An arginine stands on a loop at one edge of the site, offering a long, partly greasy side chain to lean on and a charged tip. It belongs to the target, Hypoxic response protein 1 from an unclassified Syntrophus, and beside it runs a helical surface of mixed hydrophobic and charged residues. The structures and binding effects described here may be plausible, but all are computed and none is measured.

Target: MLIVNARDMLKAKGYSDIFSISPDDSAYSALQLALEKNVMALTVVENNELVGIVTERDYSRKITLAGRDPNATKVREIMTAPVMSVNVSSTAAECLAVMSNNNIRHLPVFDGDKMVGIISIGNVVKATLSEHEDLIKHLNDYIQGTYV

Starting binder: MEEIFRRLAEPIRELFEIVERLFGDIDERLERLADEFMRNLRDNPSDFLDFIREFREIVDELLGD

This is the structural model for those sequences.
Amino acid sequence: MLIVNARDMLKAKGYSDIFSISPDDSAYSALQLALEKNVMALTVVENNELVGIVTERDYSRKITLAGRDPNATKVREIMTAPVMSVNVSSTAAECLAVMSNNNIRHLPVFDGDKMVGIISIGNVVKATLSEHEDLIKHLNDYIQGTYV
Amino acid sequence: MEEIFRRLAEPIRELFEIVERLFGDIDERLERLADEFMRNLRDNPSDFLDFIREFREIVDELLGD
């Protein structure tokens, strides 16, 4: 069984730049930036501190479906806060626990003081299944080898 | 076989339960898979592998990036 950590998950998903927005920016600006940069999530930074995460899901649920004006709504009104984060050495199991305990779907990943990426619950699921791949394969081979 | 199944069943069950809680009210496929999981996950390894396959498909389609 291979232990997968956050660094491995970032490598597996492919490197992507991290983009930030202010909590005082409009929700429209956040969507525009996410689309321009082709990212699913943005970090929200105020006074050089990570204060939140805003996602396309936040926009869809809290702006579009809620019938709010995206130009009149600020990022701080739809972002997820407070932010939980992990480091590059955090295992998939540890990341899953943080997501579960805090009811969150995205985790910023730090290498020391530097944010190096964001992992999603989908990344963690894939990593967890990958950790058990040898056992899954062995079980499958056993079932195929036991045809009666 | 029982040892392999036991070593897989609990961590995969825990993983799925967390995902279902986080996403289950917004995706009908996860709700349907949760119902099948509760009804069909017994000591049958073949059904468990089918569950893993379906779970991977949902993850790739809905939760990938």

The 65-residue minibinder meets the target mainly through its first and third helices. Helix 1 runs from the target's L139 toward that arginine, R105, while helix 3 forms salt bridges with the target's K126 and E133. Mutations are always in the binder, and each design is made from, and compared with, the best design so far.

## Design 1

R7I+F23Y+P45V+R56V is predicted to be very damaging. In the starting binder, R7 rests on the target's L135, F23 on R105 and I121, and P45 on L139 and I143, while R56 pairs with E133. Valine cannot keep that salt bridge, but the variant has no reliable bound structure, and no single mutation can be blamed.

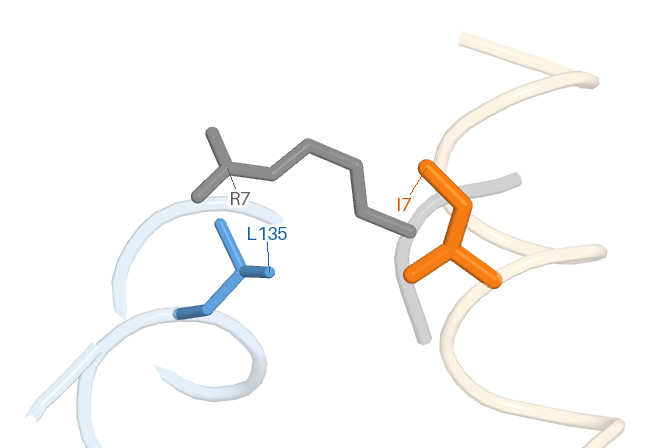
R7I near the target's L135, with the old side chain in gray, the new one in orange and target residues in blue. Each close-up shows one of several predicted models, with close polar atoms joined by dashes; some don't hold up in repeat predictions, and the text doesn't count them.

## Design 2

For I18A+R21Y+F48I+F55L, the predicted effect is strongly negative. The binder's I18 covers the target's L96 and S100, R21 hydrogen bonds to S100, and F55 lies against V125. Three hydrophobic side chains shrink at once, which may leave too little packing, though the uncertain placement of this variant prevents a check.

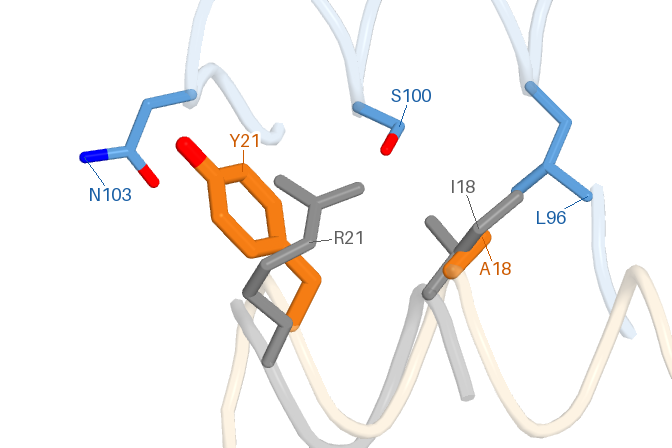
I18A and R21Y beside the target's L96, S100 and N103.

## Design 3

F55Y+R56K+V59F+L63E is predicted to be harmful. The new E63 hydrogen bonds to the target's S120 and the backbone of G122, and Y55 stays on V125. However, K56 lacks the salt bridge to E133, F59 loses K126, and the binder's L49 and I52 slip off L139 and I136. Those losses may outweigh the gains.

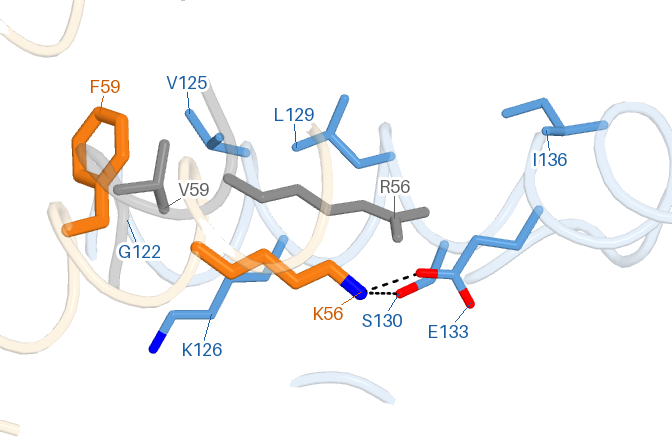
V59F and R56K among the target's G122, V125, K126, L129 and E133.

## Design 4

R21E+R56K is predicted to be severely damaging, and no dependable complex emerges. Both arginines make polar contacts in the starting design, R21 with the target's S100 and R56 with E133. Glutamate reverses the charge and cannot donate a hydrogen bond, whereas lysine is the milder change, but their shares are unknown.

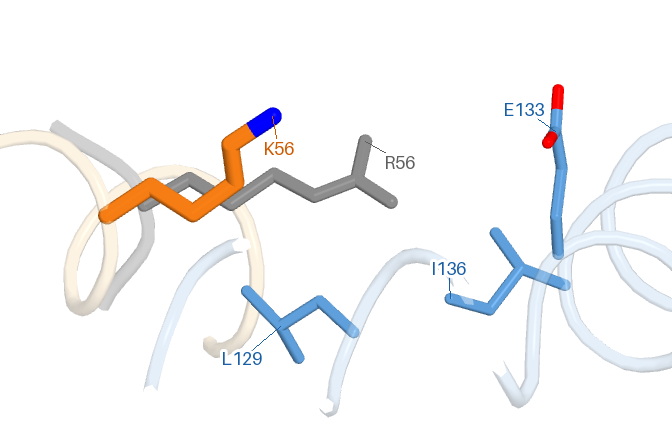
R56K near the target's L129, E133 and I136.

## Design 5

The predicted effect of L22F+F48Y is negative. The binder's L22 touches the target's N103 and I121 and makes a backbone hydrogen bond to R105. F22 spreads over M99, S100 and the N103 to R105 loop but gives up that bond and I121. Y48 gains I136, while at the binder's N-terminal end M1 shifts and R7 leaves L135.

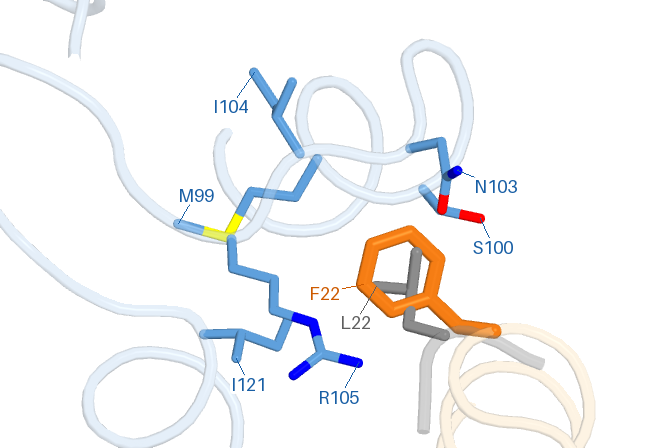
L22F against the target's M99, S100, N103, I104, R105 and I121.

## Design 6

L22F+R56K is predicted to be harmful. This time F22 covers the target's loop with its backbone bond to R105 intact, and K56 keeps both L129 and the E133 salt bridge. F22 again misses I121, and the binder's F55 moves from V125 to L129, but the contacts offer no clear explanation.

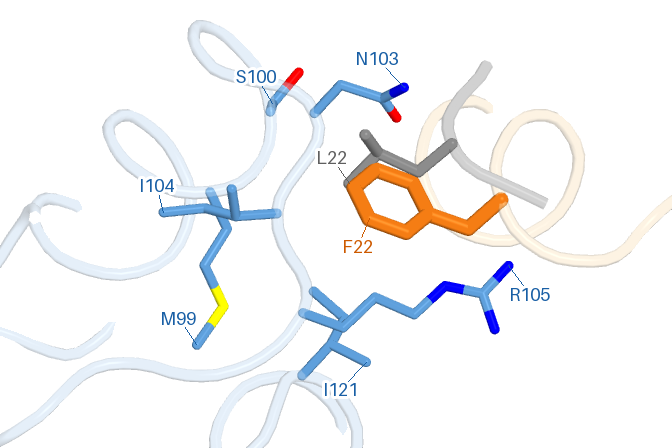
L22F with the target's S100, I121 and loop residues N103 to R105.

## Design 7

F23A is predicted to be advantageous and becomes the best design so far. The phenylalanine lay on the target's R105 and I121, whereas alanine only grazes R105. The binder's I26 now reaches R105, and L22 trades I121 for M99. Since removing a ring helps, this corner may have been crowded.

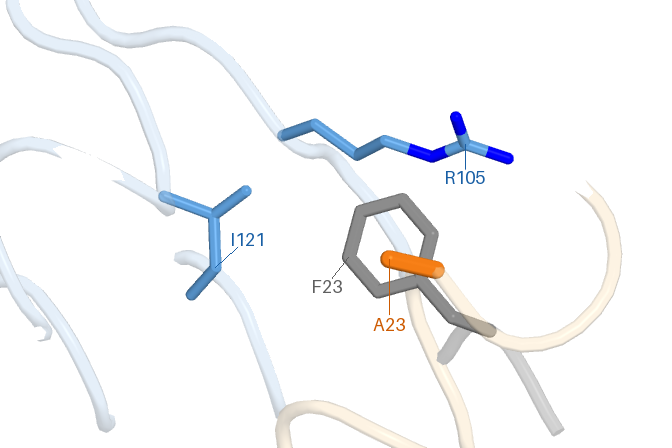
F23A next to the target's R105 and I121.

## Design 8

With I12L+L22P+L49E+D60E, the predicted effect is sharply negative, and the binder cannot be placed with confidence. Proline replaces a leucine that touches the target's M99 and N103, and could distort helix 1. E49 brings a charge where leucine covered L139, N140 and I143, and E60 lengthens the partner of K126. Any of these could contribute.

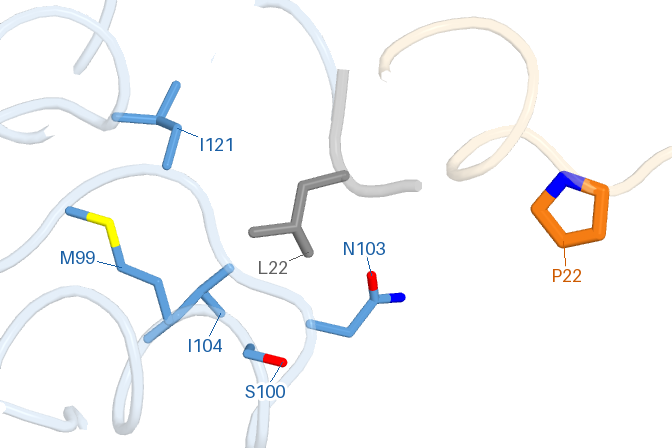
L22P, laid onto the earlier design's pose, near the target's M99, N103 and I121.

## Design 9

On its own, I12S is predicted to be highly damaging. The binder's I12 only brushes the target's L129 and H132, so direct contacts hardly explain why a credible complex disappears. A hydrophobic side chain here may support the binder's own helix packing, which a small polar serine would do poorly.

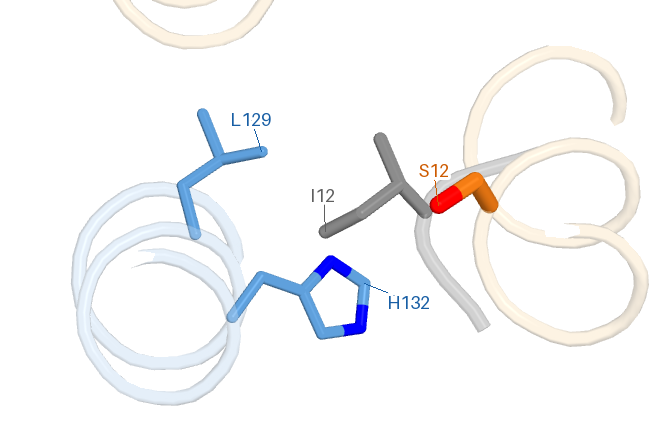
I12S near the target's L129 and H132.

## Design 10

V19I+L22M is predicted to be very harmful, leaving no trustworthy binding arrangement. The binder's V19 sits on the target's I121, and L22 on M99 and N103. Both replacements stay hydrophobic, so shape may matter here, although the two mutations cannot be separated.

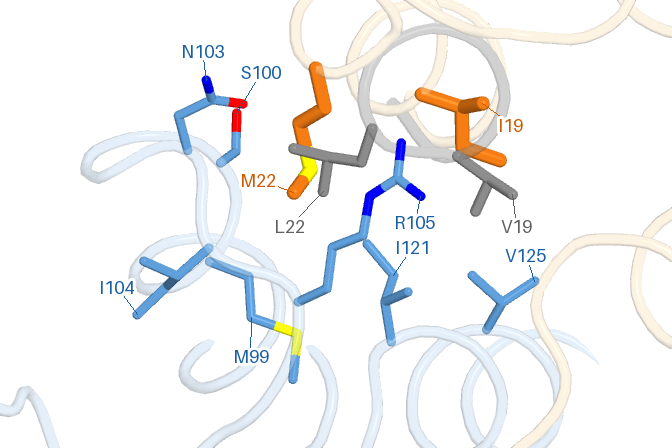
L22M and V19I near the target's M99, N103, R105, I121 and V125.

## Design 11

The predicted effect of P11G+L22F+F48Y+R56K is positive, and all four are carried forward. F22 now combines packing on the target's S100, I121 and the N103 to R105 loop with a backbone hydrogen bond to R105. Y48 reaches I136, and K56 adds a hydrogen bond to S130 while keeping E133. G11 largely lets go of H132.

Three of these mutations appeared in designs that fared worse. Perhaps A23 makes room for the F22 ring, or losing the proline lets helix 1 settle differently, but neither idea is tested alone.

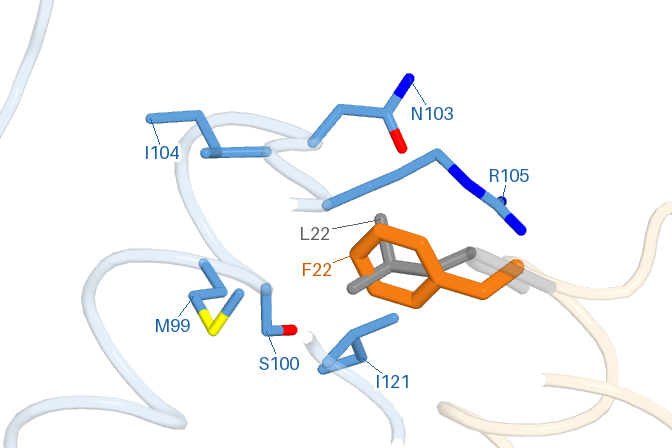
L22F amid the target's S100, N103, I104, R105 and I121.

## Design 12

I26P is predicted to be harmless, with no real gain, and is not kept. This binder loop position now has no lasting contact with the target as either residue, and loops often accommodate proline more easily than helices do.

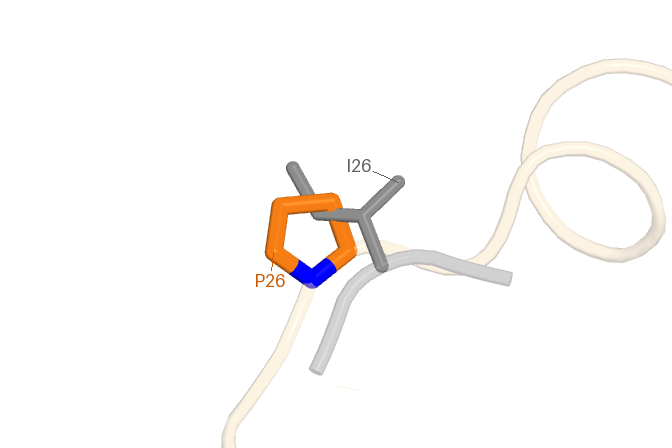
I26P, with no target residue close enough to be drawn.

## Design 13

L8V+L41I is predicted to be helpful, giving a new best design so far. The shorter V8 keeps the target's H132 and I136 but releases L135. Meanwhile the binder's F5 gains I136 and L139, and I52 takes up H132 as I12 leaves it. A smaller side chain may let its neighbors approach, though I41, in a loop without steady target contact, could also contribute.

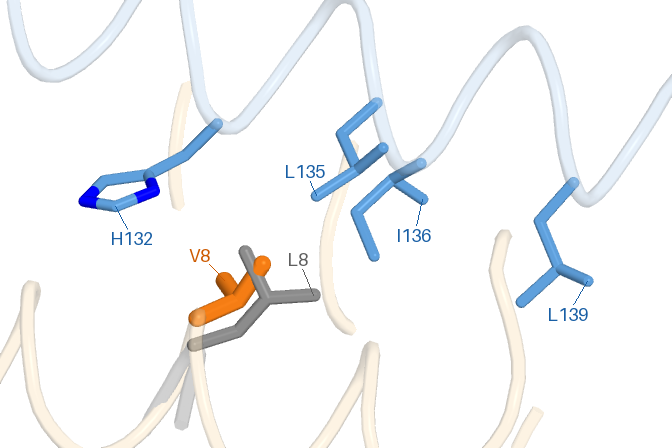
L8V beside the target's H132, L135, I136 and L139.

## Design 14

For R21E alone, the predicted effect is negative. The binder's arginine donates a hydrogen bond to the backbone of the target's S100, while glutamate scarcely reaches that residue. A carboxylate is a poor partner for a backbone carbonyl, so both the lost bond and the new charge are possible causes.

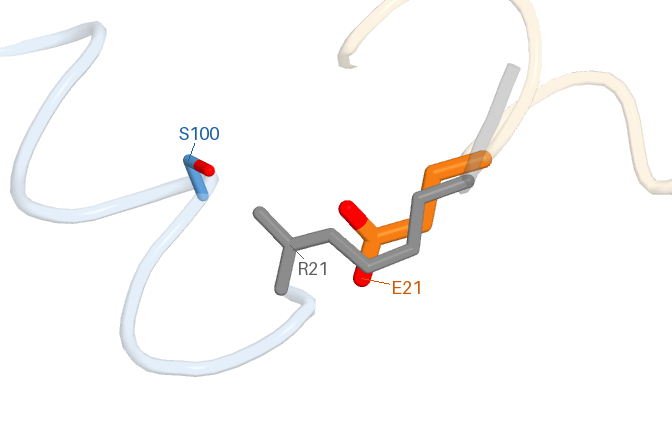
R21E next to the target's S100.

## Design 15

I12L+R21G+N44D+K56I is predicted to be tolerated, about level with the best design so far, which stays. L12 remains hydrophobic and packs on the target's H132, and D44 has no steady target contact. I56 lies on K126 and L129 without the lysine's polar bonds, but the binder's R53 takes over the E133 salt bridge, albeit close to the like-charged K137. G21 loses S100, suggesting that this bond is dispensable here and that glutamate's charge was the greater problem.

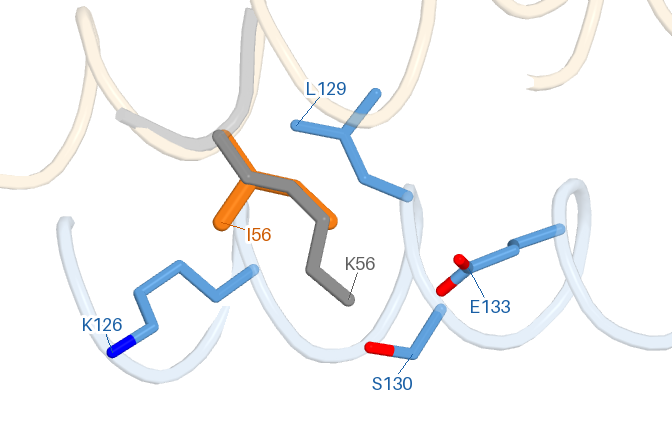
K56I among the target's K126, L129, S130 and E133.

## Design 16

E20F+G64P is predicted to be neutral and is not carried forward. Neither position holds on to the target before or after mutation. The binder's D65 gains a hydrogen bond to the target's N123, with no evident benefit.

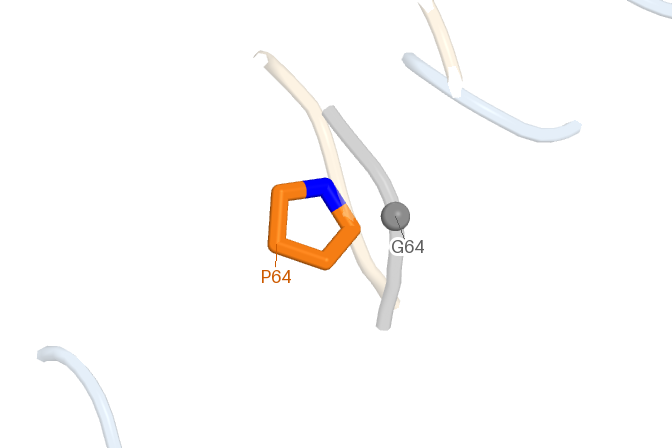
G64P, with no target residue near enough to show.

## Design 17

M1Y+R7K+P45S+D65E is predicted to be damaging. Y1 exchanges the target's L139 for packing and a hydrogen bond with Y142, while position 7 stays off the interface. S45 gives up most of proline's contact with N140 and I143, and the longer E65 keeps M40 but loses the hydrogen bond to S120. Weaker contacts at the site's edges may add up.

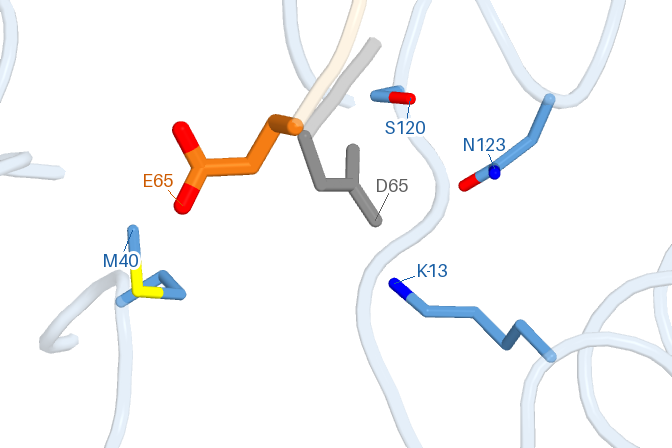
D65E near the target's K13, M40, S120 and N123.

## What the target wants

The overall best is design 13, which carries L8V+P11G+L22F+F23A+L41I+F48Y+R56K. It is predicted to be far better than the start, with a confidently modelled interface.

Final binder: MEEIFRRVAEGIRELFEIVERFAGDIDERLERLADEFMRNIRDNPSDYLDFIREFKEIVDELLGD

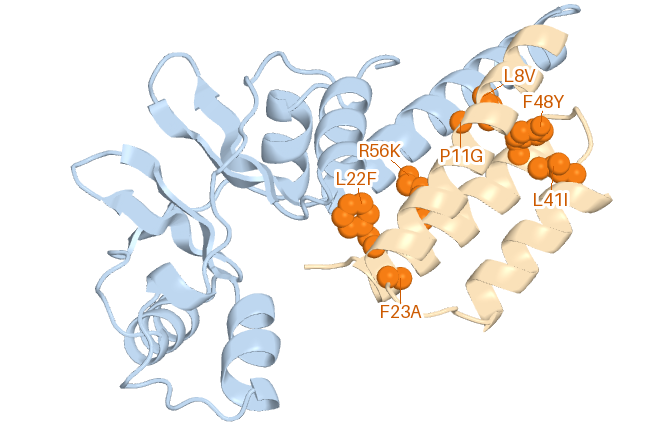
The final complex, with the target in pale blue, the binder in pale orange and side chains that differ from the start as orange spheres.

The predictions favor a hydrophobic stripe along the target's helical surface. The binder's I4, F5, V8 and Y48 cover the region from H132 to L139, while L15, I18 and V19 cover L96, V125 and L129. From helix 3, L49, I52, F55 and V59 pack along the stretch from V125 to K137. At the R105 loop, the favored arrangement is an aromatic ring at binder position 22 with a small residue at 23.

Around this stripe, the favored designs pair the target's K126 with D60 and give E133 a positive partner, either K56 or R53. The binder's R21 and D65 add hydrogen bonds to S100 and S120.

The predictions argue against serine at binder position 12, glutamate at 21 and phenylalanine at 23. Proline at 22 and a charge at 49 are also suspect, though tried only in combination. More bulk is not reliably favored here, and a side chain's predicted value can depend on its neighbors.